# Side-chain swaps in a minibinder for a WapI family immunity protein

Target, a WapI family immunity protein from Hyphomicrobiales (possibly a single domain): MDKRPPKADEPDILLAGLSLWAMSREFPDSDDYWDGNWINILARVDASGARIEVQGPYVRSDELGVFHDQLATLYRDLRGSAELKCIEPALRAKVTCGLLGQIEVIVDITPDHLFQSHHFVFTVDQSCLVVTLAGCRRVLQLFPVKNAPDRPTE

Starting binder, 67 residues: MRIAFVKVRFRYEDGTEIDVVIPIISDGLTPDEIRILANKYGYREMRARGIDVPRGVKVKATILLEV

Structure prediction before any mutation:
Amino acid sequence: MDKRPPKADEPDILLAGLSLWAMSREFPDSDDYWDGNWINILARVDASGARIEVQGPYVRSDELGVFHDQLATLYRDLRGSAELKCIEPALRAKVTCGLLGQIEVIVDITPDHLFQSHHFVFTVDQSCLVVTLAGCRRVLQLFPVKNAPDRPTE
Amino acid sequence: MRIAFVKVRFRYEDGTEIDVVIPIISDGLTPDEIRILANKYGYREMRARGIDVPRGVKVKATILLEV
């Protein structure tokens, strides 16, 4: 469950021009929330005249979970925004829903935060988000959030 | 651009402590997020030094300064 074979042609998560493959946990032996939720990913953006690719332990299961939940709400309500907000600077995505159901997707991706900045904007229909949501769920099933903080309760 | 210098301490069950200092680009990050990143890069540094970090080693990150 913590490691998968190298990626095939089809991405695990597709969001407009962004393709993401979830490959393995970086620290599979850790059950700790802080160390155990790093995922080795391959992310690629394909756009007119450009292809940018990053590979490494740059996304956390908890970050993906928050994105999925926000995106599910956006899809259900047809308004608002959802953000894949990663503490690593390699990848960030933001999805916003416009007045006519138009979905804007902004992707920032860089293999080198100090020397590169790549910013992409896509427009898709809300129907394209069904595939994205299904992909997020699959990845979260393969790499569930370990030991999420629970505040409070007794 | 801001950089946090974080001490990552590996405390072994026998009482041995090994410290590594990790620079983290800290723009837009909370102190907890800085520490999470520092832990990851601390493990990478220990691996690069050939130092084993088995289960039971306690890892603690302390932000020393931010510039």

The binder's first helix lies across the target's F27, W34, W38, P57 and I87, a nonpolar patch bordered by the acidic E26, D35 and E88. All structures and binding effects here come from computation, not experiment. Each design modifies the running best, initially the starting binder, and is compared with it.

## 1. E33F

Binder E33, in the first helix, rests against target I87. What does phenylalanine do there?

Result: Computed binding goes down sharply, and the swap is dropped. No reliable bound arrangement emerges, so contacts cannot explain why.

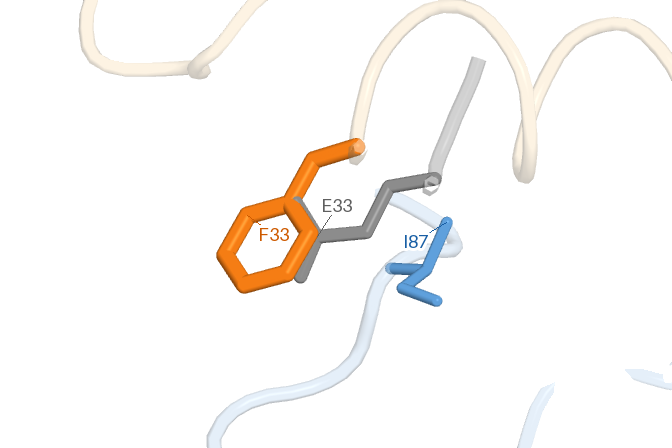
Binder E33F beside target I87, with the old side chain gray, the new one orange and target residues blue. Only one of the repeated predictions is pictured each time, with dashes for its possible hydrogen bonds; the text counts only contacts that most of the models share.

## 2. R44H+R55K

The binder's helix residue R44 has no lasting target contact, while its loop residue R55 lies against target D29 and hydrogen-bonds to its backbone. What follows from swapping both?

Result: Computed binding goes up, making this the running best. H44 hydrogen-bonds to target E26, while K55 only grazes D29. The new bond may be responsible, but the pair does not isolate it.

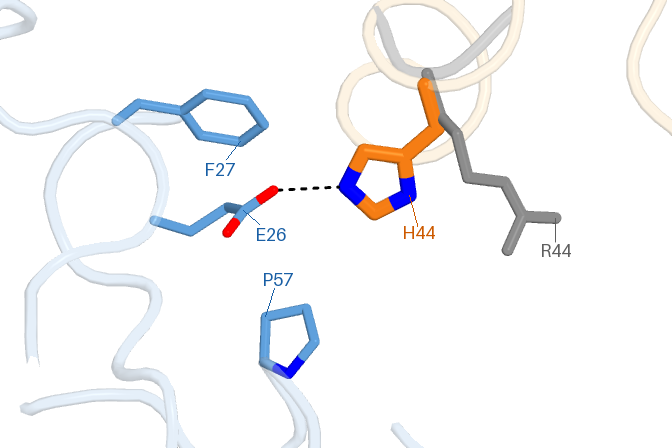
Binder R44H with target E26, F27 and P57.

## 3. L29F

Binder loop residue L29 touches target I87. How does an aromatic ring compare?

Result: Computed binding goes down, so L29 stays. F29 still meets I87, but binder I25 loses target H113 and L114, suggesting that the ring shifts the neighboring strand.

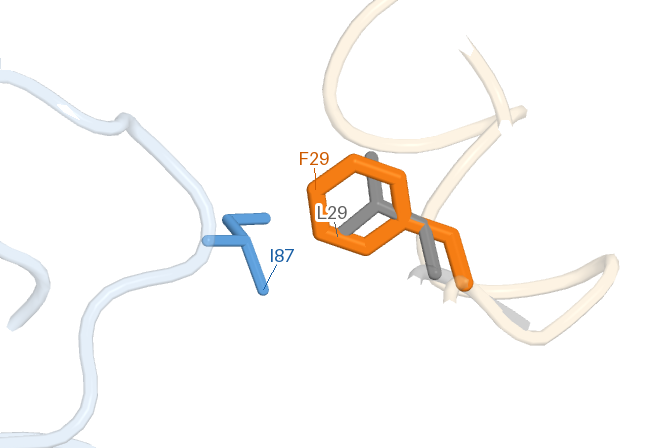
Binder L29F beside target I87.

## 4. Y43R

On the binder helix, Y43 contacts target F27 and D35, hydrogen-bonding to the latter. What if it becomes arginine?

Result: Up goes computed binding, and R43 joins the running best. It keeps both neighbors and forms a salt bridge with D35, while binder H44 gains contact with F27. Arginine probably suits the spot because its long stem can cover a ring while its tip pairs with an acid.

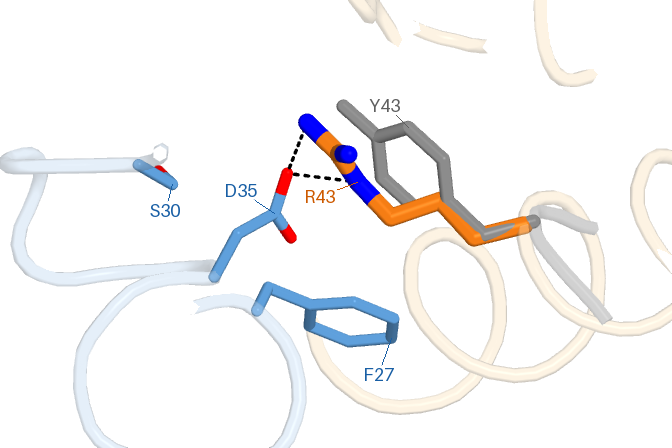
Binder Y43R with target F27, S30 and D35.

## 5. L37F

Binder helix residue L37 nestles among target W38, I87 and E88. What happens with phenylalanine?

Result: Computed binding goes down steeply, and L37 is kept. F37 loses W38, and binder K40 stops packing against target E88. The rigid ring likely fits this space poorly.

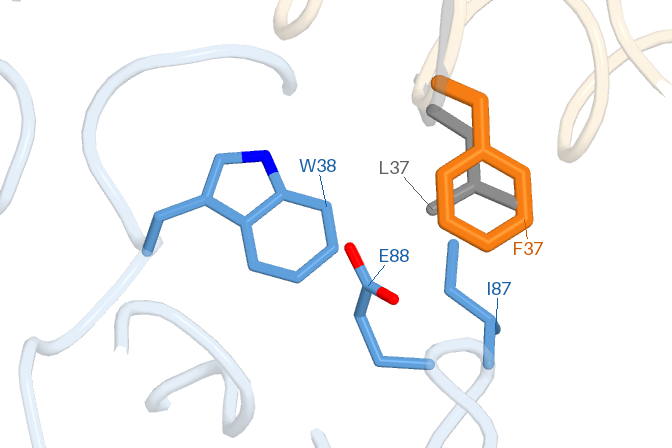
Binder L37F with target W38, I87 and E88.

## 6. K55Y+V59S

Binder K55 skims target D29 and D31, and V59, in the binder's third strand, skims target D35. How do tyrosine and serine fare?

Result: This pair sends computed binding far down and is discarded. Y55 lies against D29 and S59 hydrogen-bonds to D35, but binder N39 loses its own bond to D35, and binder K40 its packing with target E88. Those losses may outweigh the gains, though neither swap can be singled out.

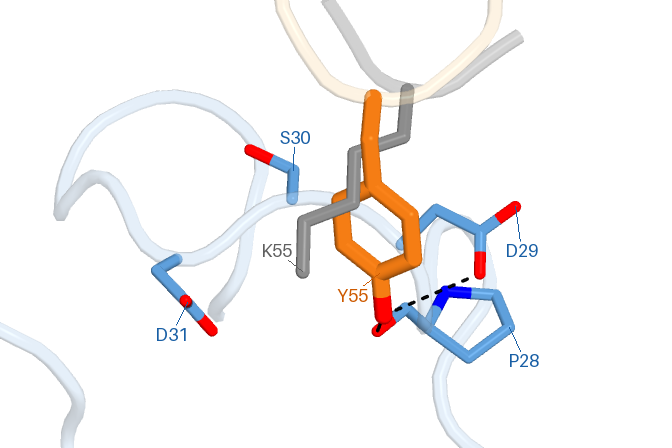
Binder K55Y with target P28, D29, S30 and D31.

## 7. I36E+Y41N

In the binder helix, I36 sits against target W34, W38, R60 and I87, and Y41 hydrogen-bonds to target E88. What comes of glutamate and asparagine here?

Result: Computed binding goes down a long way, so neither swap is kept. E36 retains only W34 and brings negative charge near target D35, while N41 hardly reaches E88. Lost packing, repulsion and the missing hydrogen bond could all contribute.

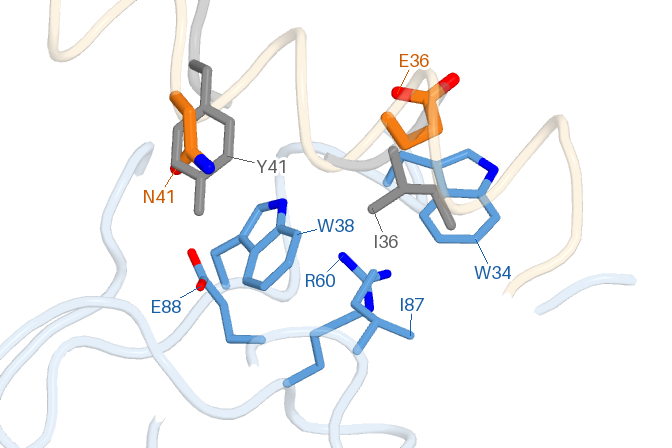
Binder I36E+Y41N with target W34, W38, R60, I87 and E88.

## 8. N39R

Binder helix residue N39 touches and hydrogen-bonds to target D35. What does arginine change?

Result: Computed binding goes up, and the running best takes on R39. It forms salt bridges with target D32 and D35 and lies against target W34. Greater reach and positive charge apparently suit this acidic loop.

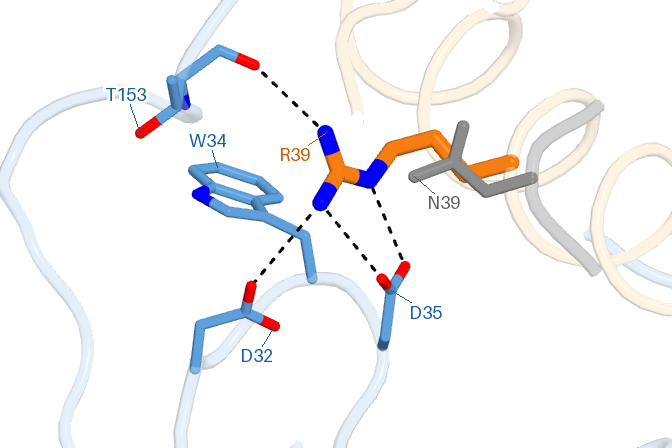
Binder N39R with target D32, W34, D35 and T153.

## 9. M1F+I36W

The binder's terminal M1 brushes target L114, and its I36 contacts target W34, W38, R60 and I87. What is the effect of aromatics at both?

Result: With these swaps computed binding goes down, and both are dropped. F1 has no lasting contact. W36 reaches target Y33 but loses W38, and binder K40 no longer packs against target E88. Tryptophan may be too bulky, though F1 could share the cost.

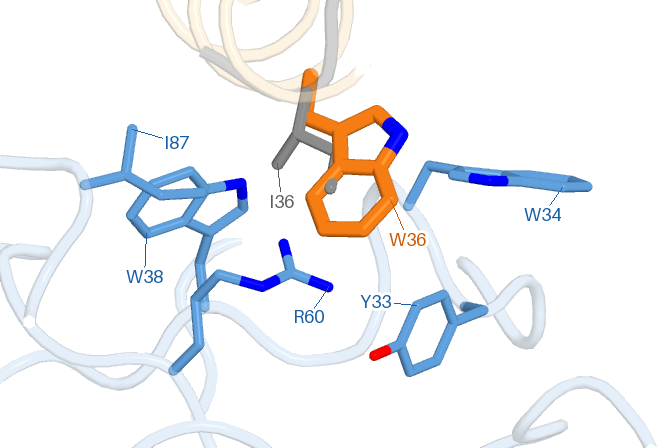
Binder I36W with target Y33, W34, W38, R60 and I87.

## 10. K60Q

Binder K60, in the third strand, touches the target's terminal E154 and hydrogen-bonds to its backbone. How does neutral glutamine compare?

Result: Computed binding holds about steady, and K60 stays. Q60 makes the same contacts, so the charge seems dispensable.

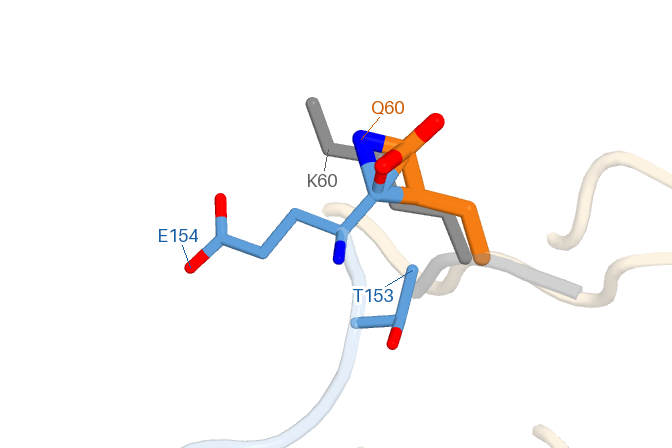
Binder K60Q with target T153 and E154.

## 11. K40E+H44Y

Binder helix residue K40 contacts target F27, W38, P57 and E88, hydrogen-bonding to the P57 backbone and forming a salt bridge with E88. Binder H44 bonds to target E26 and touches F27. What happens when both change?

Result: Computed binding goes down, leaving the running best as it is. E40 loses P57 and faces E88 with a like charge. Y44 touches E26 and F27 but lacks the hydrogen bond. Either change could account for the decline.

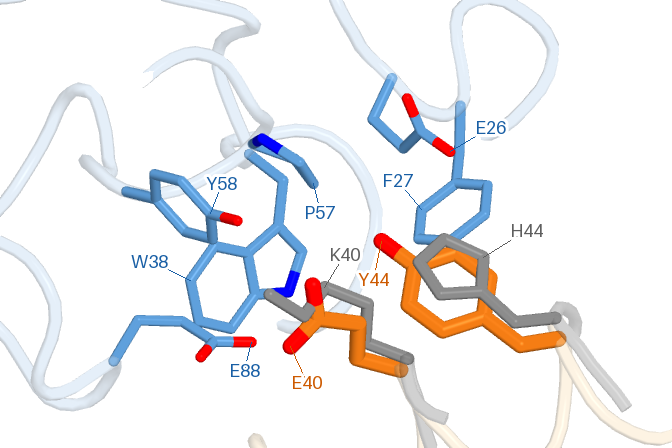
Binder K40E+H44Y with target E26, F27, W38, P57, Y58 and E88.

## 12. K60S+L65A

In the binder's third strand, K60 bonds to target E154, while L65 has no lasting target contact. What does shortening both do?

Result: Computed binding barely moves, and the pair is not adopted. Neither new residue holds on to the target, suggesting that the E154 contact adds little.

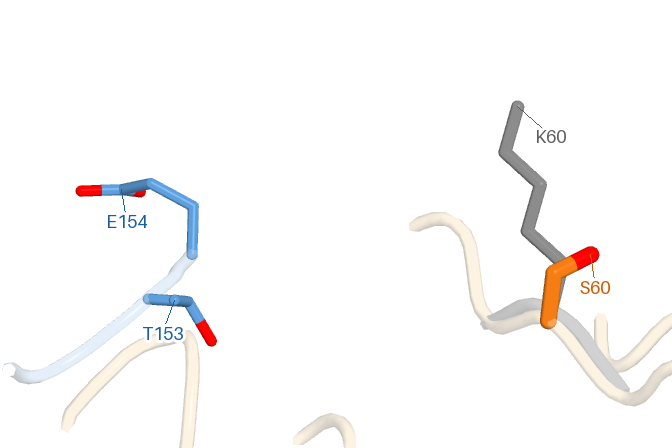
Binder K60S with target T153 and E154.

## 13. K60R

Binder K60 meets the backbone of target E154. How does arginine fare in its place?

Result: Computed binding is essentially unchanged, so K60 remains. The arginine only grazes E154, which again points to a tolerant position.

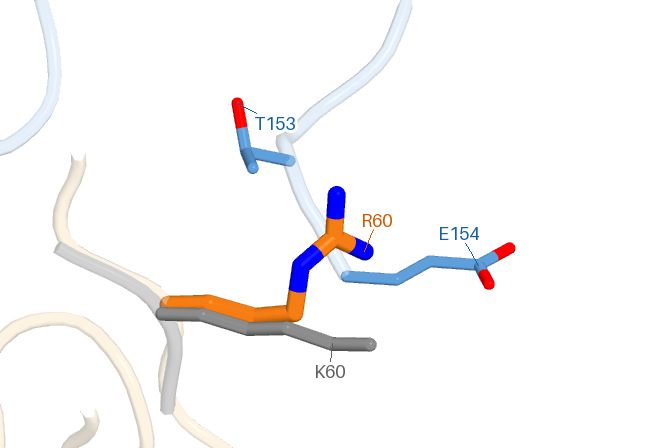
Binder K60R with target T153 and E154.

## 14. I36P+R43K

Binder I36 contacts target W34, W38, R60 and I87, while binder R43 lies against target F27 and D35, pairing with the acid. What follows from proline and lysine?

Result: Computed binding goes down heavily, and both swaps are discarded. P36 keeps only W34, and K43 retains F27 and the salt bridge but stops packing against D35. Proline tends to distort helices and is the likelier cause, though it is not tested alone.

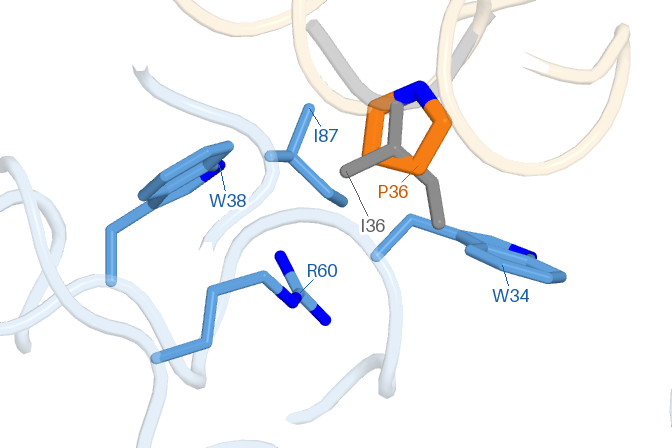
Binder I36P with target W34, W38, R60 and I87.

## 15. E33V

Binder E33 leans on target I87. What does valine do there?

Result: Computed binding goes down, so E33 stays. V33 still touches I87, but binder L29 loses that contact and binder I36 loses target R60. Since phenylalanine also fares poorly, glutamate's flexibility or polarity may help seat the helix.

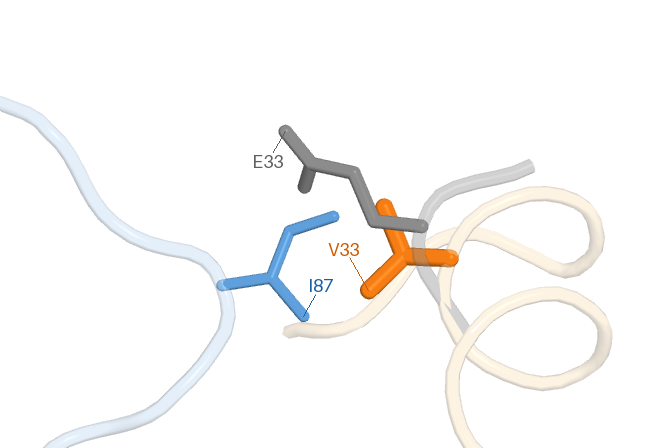
Binder E33V beside target I87.

## 16. K55R

In the running best, binder K55 now forms a salt bridge with target D31. What does restoring arginine do?

Result: Computed binding stays about level, and K55 is retained. R55 bridges to target D29 as well as D31 and bonds to the D29 backbone, with no evident benefit. This suggests that H44 supplies the gain in design 2.

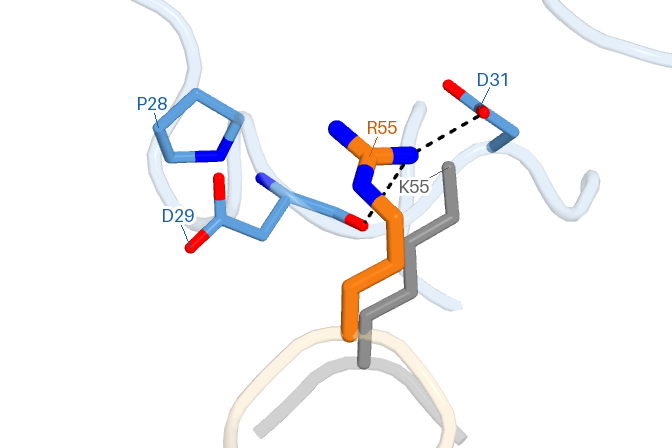
Binder K55R with target P28, D29 and D31.

## The best design

Design 8 is the overall best, carrying N39R+Y43R+R44H+R55K. Its computed binding is far above that of the start, and its interface is predicted with confidence.

Final binder: MRIAFVKVRFRYEDGTEIDVVIPIISDGLTPDEIRILARKYGRHEMRARGIDVPKGVKVKATILLEV

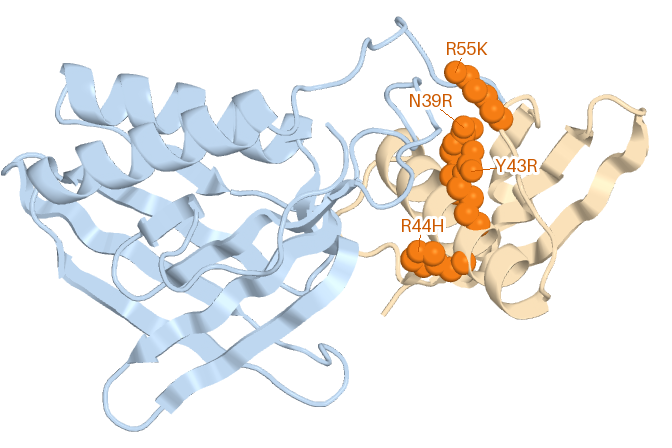
The final complex, with the target pale blue, the binder pale orange and side chains that differ from the start as orange spheres.

## What this target wants

The predictions favor a helix with medium-sized aliphatic side chains, binder I36 and L37, against target W38 and I87, flanked by the binder's L29 and E33. Around them, long basic side chains suit the target's acids: binder R39 for D32 and D35, R43 for D35, K40 for E88 and R47 for E26. Binder Y41 and H44 add hydrogen bonds to target E88 and E26, although the evidence for positions 36, 40 and 41 comes from paired swaps. Binder position 55 accepts lysine or arginine, and position 60 tolerates every swap tried.

The predictions argue against phenylalanine at binder positions 29, 33 and 37, and valine at 33. Less directly, they disfavor tryptophan or proline at 36, and acids at 36 or 40, where they approach the target's own negative charges.